# Side-chain swaps in a nanobody against EIF1AD

The site on EIF1AD, a probable RNA-binding protein, poses a mixed chemical problem. Hydrophobic side chains from strands and a helix lie beside loop backbone, a glutamine and arginines, so a binder must cover greasy surface while satisfying polar groups. All structures and binding effects here were computed, and none was measured.

Target sequence: MSKTTKKKHVTKEVMDDFVLPEEKEQIVMVTAGRGNNLHEVQDPSGNRFLVSMPTKFRKNVWIKRGDFIIVNPIEEGDRVKAEIVSILYKDQIKYIKDEGKW

Starting nanobody: QVQLQESGGGLVEAGGSLRLSCLGSGLTESFWAVGWFRQAPGKEREFVASIMFELGSTNYADSVKGRFTISRDNAKNTVYLQMSSLKPEDTAVYYCAGLDYSGDQVWGQGTQVTVSS

Predicted complex (target, then binder):
Amino acid sequence: MSKTTKKKHVTKEVMDDFVLPEEKEQIVMVTAGRGNNLHEVQDPSGNRFLVSMPTKFRKNVWIKRGDFIIVNPIEEGDRVKAEIVSILYKDQIKYIKDEGKW
Amino acid sequence: QVQLQESGGGLVEAGGSLRLSCLGSGLTESFWAVGWFRQAPGKEREFVASIMFELGSTNYADSVKGRFTISRDNAKNTVYLQMSSLKPEDTAVYYCAGLDYSGDQVWGQGTQVTVSS
């Protein structure tokens, strides 16, 4: 029994399916945690903004600088521009690459 | 700190093509993505295109979709911007920028592209 490896915690709630971004979702990179379940991210255009982590993830999921996530925009958001939909682990990244979704 | 060097700019007639290059040692080690940006006189710098290294995905500003293609050659530590169907509105100084894992941007010196009508 070693470290708190997250290799299967996409399965925390479910036998998680690999996910592809929906039409209005985007892949971003986590730059920092900001407390209150908020994270700062950067999109591929260089824009930085805050995203919220939904309740279903909070106690079972750990993200850090350098992780990639899928986010869904929040239309009425003032400082928080999007909500986290999925966290991309190595298996997810490989799946997305193999599906040709870039 | 990684330094980025743009090249390939110049004068070209409308409808023509140019390929810009962004060279930097250690790109994938320092950056998660590289982008091209441009700034015309009197205007704000604007996003043109980017490529994410790990995923390989590309993104384009609406104004260049279908005309510009961003690509990467891992062996040469170079990111390219192939520009075709150039318009006078594309006239600008073009910059490449590396997006690091802290969310900061490392910029090259810029290369001038001038599209004559």

Numbering runs sequentially along each chain, without an antibody scheme.

The starting nanobody was the first current lead. Its W32, in CDR1, lay against target M29, Q42, D43, P44 and F68. CDR2 covered a hydrophobic patch around target I27 and I93, while CDR3 reached target Q42, R48 and R65.

## Mutant 1: N59D, S102V, G103A

Of the current lead and this mutant, the better predicted binder was the lead, by far. Binder N59 had rested on target P44, binder S102 had hydrogen-bonded to target R65, and the binder's G103 backbone to target Q42 and R48. The mutant could not be placed reliably, and no single swap could be blamed.

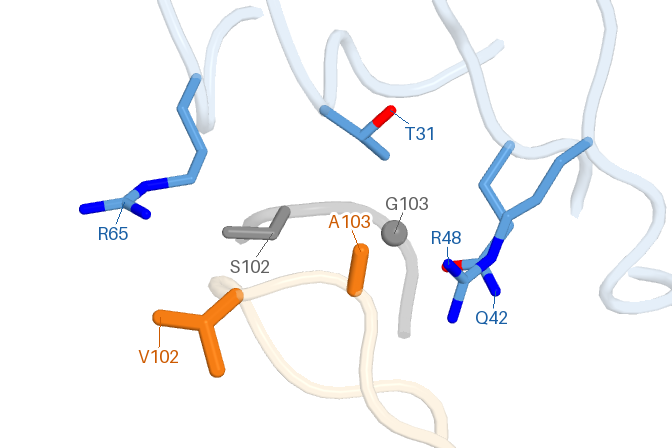
G103A and S102V near target Q42, R48 and R65, with old side chains gray, new ones orange and target residues blue. In every panel, a dashed line is a polar contact in that particular model; a bond that most other predictions lack is treated as absent in the text.

## Mutant 2: G56T, G103L

Relative to the current lead, predicted binding deteriorated sharply. Binder G56 had only grazed target W102, and no dependable complex emerged. A side chain at binder position 103 may have disturbed the backbone hydrogen bonds that glycine made.

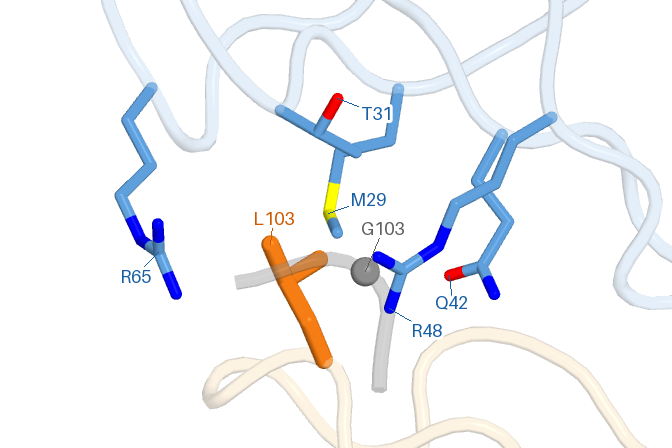
G103L beside target T31, Q42 and R48.

## Mutant 3: M52F, Y101T

This mutant was predicted to bind less strongly than the current lead. Binder M52 had nestled among target I27, P44 and F68, and binder Y101 against target M29 and G66. The nanobody now docked differently, with its F52 on target K59, N60, V61 and W62 and its T101 backbone hydrogen-bonded to target N37. The move suggested that the pair fitted the original site poorly.

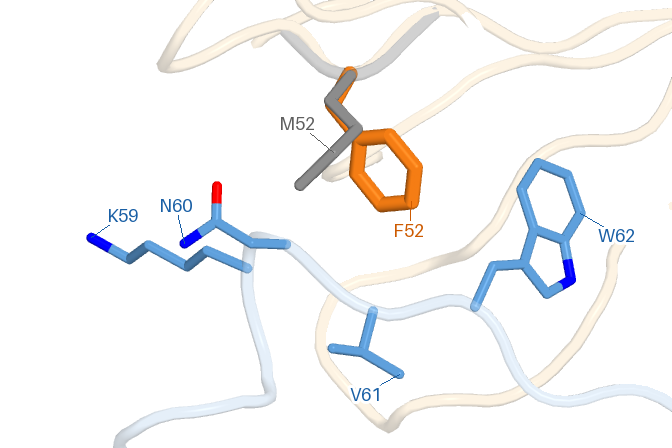
M52F near target K59, N60, V61 and W62, with the old binder overlaid on the new pose.

## Mutant 4: E54H, Y101R

Between this mutant and the current lead, the prediction heavily favored the lead. Binder E54 had touched target I93, but the new contacts could not be established. Replacing the binder's Y101 ring with a charged group may have been costly beside the target's nonpolar M29.

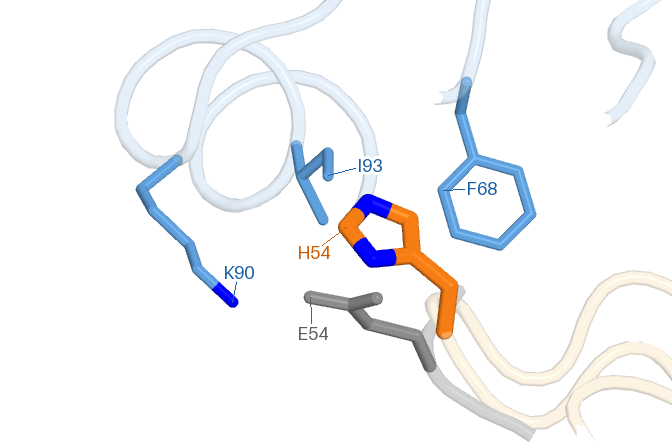
E54H near target F68, K90 and I93, overlaid on the earlier pose.

## Mutant 5: W32Q, E54I

Modelled binding fell far below that of the current lead. Binder W32 had combined broad contact with a hydrogen bond to target Q42. Glutamine can hydrogen-bond but lacks the wide aromatic face, a plausible reason why no credible pose appeared, although E54I may have contributed.

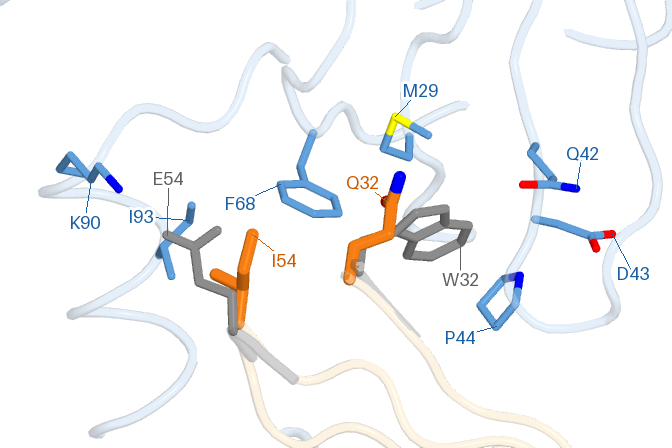
W32Q and E54I near target M29, Q42, F68 and I93, overlaid on the earlier pose.

## Mutant 6: M52K, S57Y, D100A

This mutant was expected to bind far less strongly than the current lead. Binder S57 had leaned on target W102, and binder D100 had skimmed target M29 and Q42. The new pose was uncertain, but M52K would have put a charge among hydrophobic side chains, where shedding water is expensive.

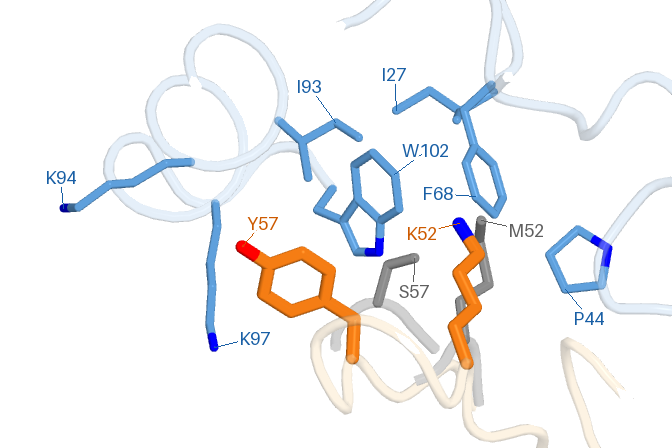
M52K and S57Y near target I27, P44, F68 and W102.

## Mutant 7: Y101W, S102Y

Of the current lead and this mutant, the better predicted binder was the mutant. Binder W101 kept target M29 and G66 and also reached F68. Binder Y102 lay against target R65, replacing serine's hydrogen bond. Larger rings probably buried more surface, and arginine's flat charged group pairs well with aromatics. Both swaps were carried forward.

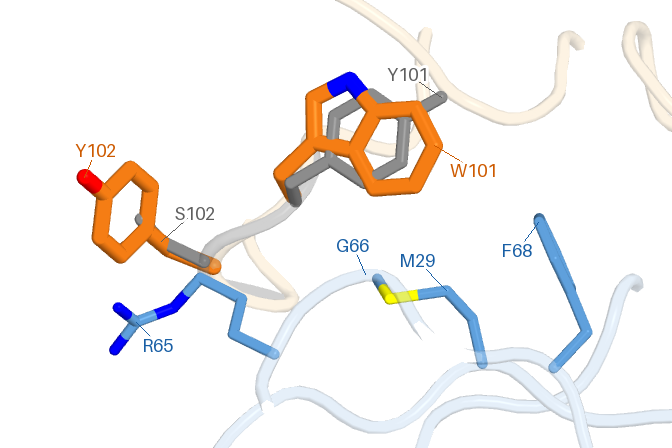
Y101W and S102Y with target M29, R65, G66 and F68.

## Mutant 8: G56D, L99F, Q105I

Relative to the current lead, now mutant 7, predicted binding improved. Binder F99 retained leucine's contacts with target Q42, P44 and G46 and added S45. Binder I105 gave up a hydrogen bond to the target's G46 backbone, binder D56 brushed target K97, binder E54 gained target F68, and binder W32 lost target P44. Fuller coverage of the loop may have helped, but no swap was isolated. All three were carried forward.

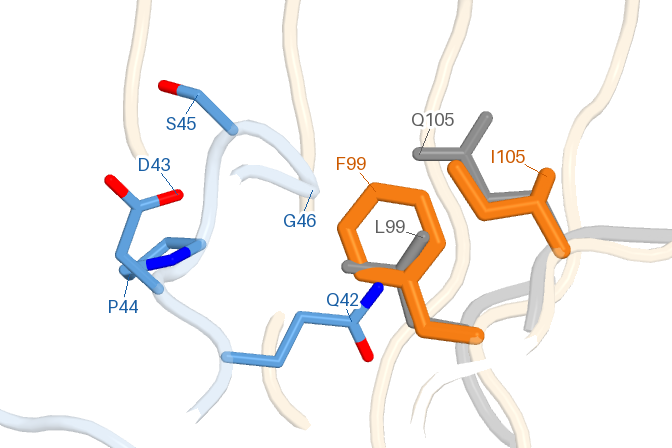
L99F and Q105I along target Q42 to G46.

## Mutant 9: Y102F, G103R

This mutant was predicted to bind less strongly than the current lead, now mutant 8. Binder F102 stayed on target R65. Binder R103 formed a salt bridge with target E40 but approached the positive target R34 and R48. The salt bridge from binder D104 to target R48 vanished, as did binder F99's contact with target Q42. Repulsion and lost contacts plausibly outweighed the new ion pair.

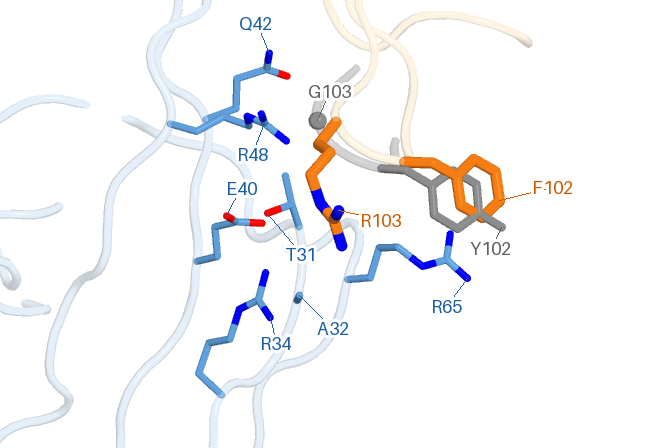
G103R and Y102F among target R34, E40, R48 and R65.

## Mutant 10: L55F, F99L, Y102R

Between this mutant and the current lead, the prediction favored the lead. Binder F55 lost target I96 while gaining L88 and W102, and binder L99 gave up target S45. Binder R102 only skirted target R65, perhaps because like charges repel. Any of these could have mattered.

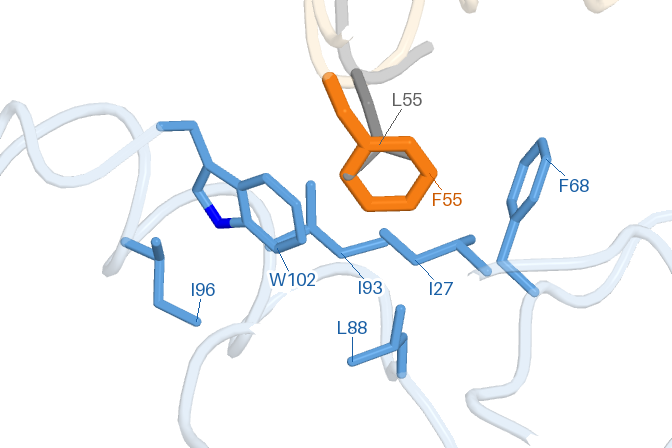
L55F among target I27, F68, L88, I93, I96 and W102.

## Mutant 11: T58K, N59T

Computed binding stayed about level with the current lead, which was retained. Binder T59 sat on target P44 as asparagine had, and binder K58 scarcely reached target W102. Binder M52 lost target P44 without evident net cost.

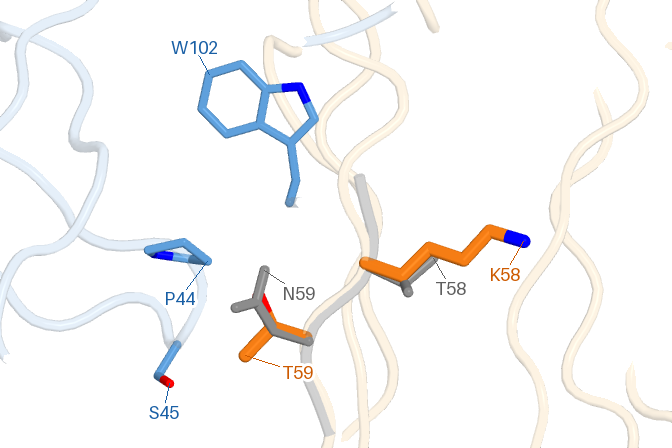
N59T and T58K near target P44, S45 and W102.

## Mutant 12: L55V, F99G, Y102M

This mutant was expected to bind much more weakly than the current lead. No trustworthy pose was found. The swaps shortened the binder's L55, which had touched target I27, F68, I93 and I96, and removed the rings covering target P44 and R65, probably sacrificing too much contact.

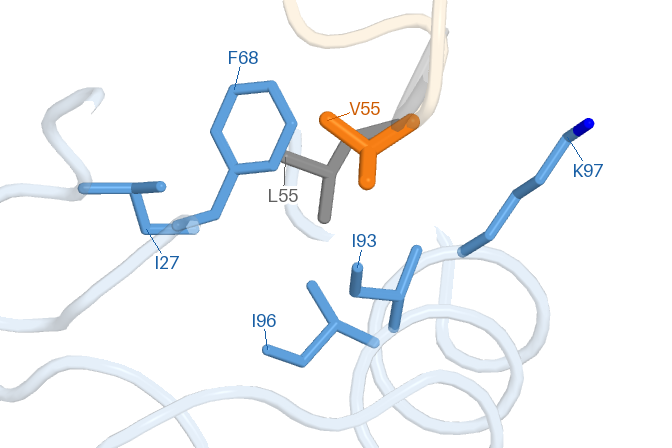
L55V near target I27, F68, I93 and I96, overlaid on the earlier pose.

## Mutant 13: T28A, S57L

Of the current lead and this mutant, neither was clearly the better predicted binder. Binder position 28 made no lasting contact either way, while binder L57 exchanged target W102 for I96, apparently an even trade. Neither swap was kept.

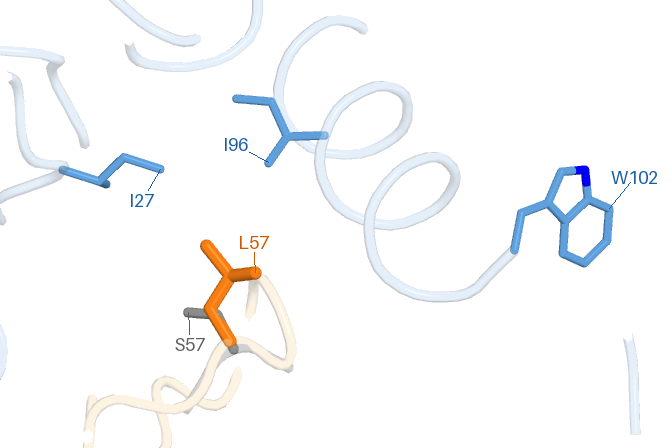
S57L near target I27, I96 and W102.

## Mutant 14: E54M, Y102S, I105A

Relative to the current lead, predicted binding deteriorated. Binder M54 kept target F68 but lost I93, binder S102 returned to hydrogen-bonding with target R65, and binder A105 had no stable partner. The binder's M52 and F99 also lost target F68 and P44, respectively, suggesting a generally looser fit.

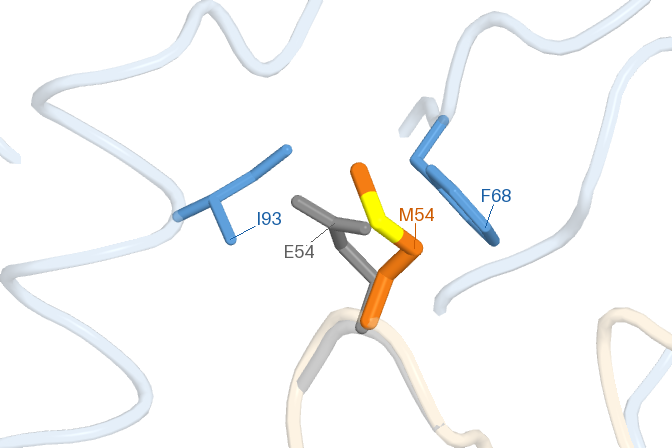
E54M beside target F68 and I93.

## Mutant 15: S57A, W101L, G103D

This mutant was predicted to bind far less strongly than the current lead. Binder A57 lost target W102, and binder L101 traded target F68 for R65. Aspartate might seem suited to target R48, yet binder D103 made only a backbone hydrogen bond to it, losing the one to target Q42. Binder D104 also lost its salt bridge, so this polar network again appeared sensitive.

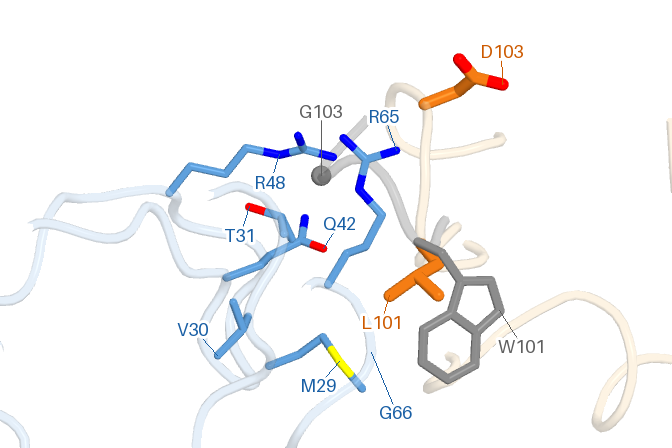
W101L and G103D near target M29, Q42, R48 and R65.

## Mutant 16: E54T, L55S, F99Y

Between this mutant and the current lead, the prediction strongly favored the lead. Without a reliable pose, contacts could not settle why. L55S removed nonpolar bulk facing target I27 and I93, while F99Y added a hydroxyl that the target's P44 loop may not have accommodated.

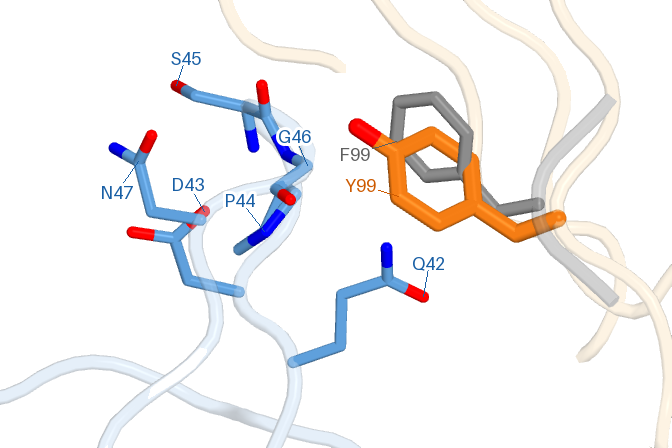
F99Y along target Q42 to N47, overlaid on the earlier pose.

## The final design

Mutant 8 was the best overall, carrying G56D, L99F, Y101W, S102Y and Q105I. It was predicted to bind far better than the starting nanobody, with a confidently modelled interface.

Final sequence: QVQLQESGGGLVEAGGSLRLSCLGSGLTESFWAVGWFRQAPGKEREFVASIMFELDSTNYADSVKGRFTISRDNAKNTVYLQMSSLKPEDTAVYYCAGFDWYGDIVWGQGTQVTVSS

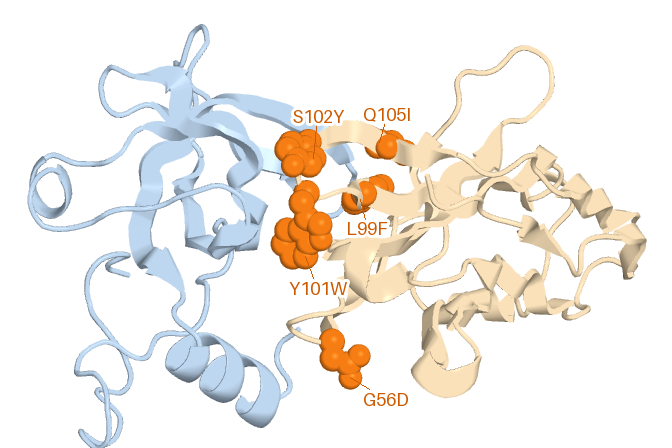
The final complex, with the target pale blue, the binder pale orange and side chains that differ from the start as orange spheres.

## What this target wants from a binder

The predictions favored broad nonpolar coverage: binder W32 and W101 over target M29 and F68, and binder M52 and L55 around target I27 and F68. They also favored rings at binder 99, along the target's P44 loop, and at binder 102, against target R65. Binder positions 28, 57, 58 and 59 tolerated some change.

At target Q42 and R48, the favored arrangement was backbone hydrogen bonding from binder G103, with binder D104 supplying the salt bridge. Every mutant replacing that glycine fared worse. The predictions also argued against positive charge at binder 52, 101 or 102, and against shrinking binder 32, 55, 99, 101 or 102. Because swaps always came in groups, each of these preferences remains an inference.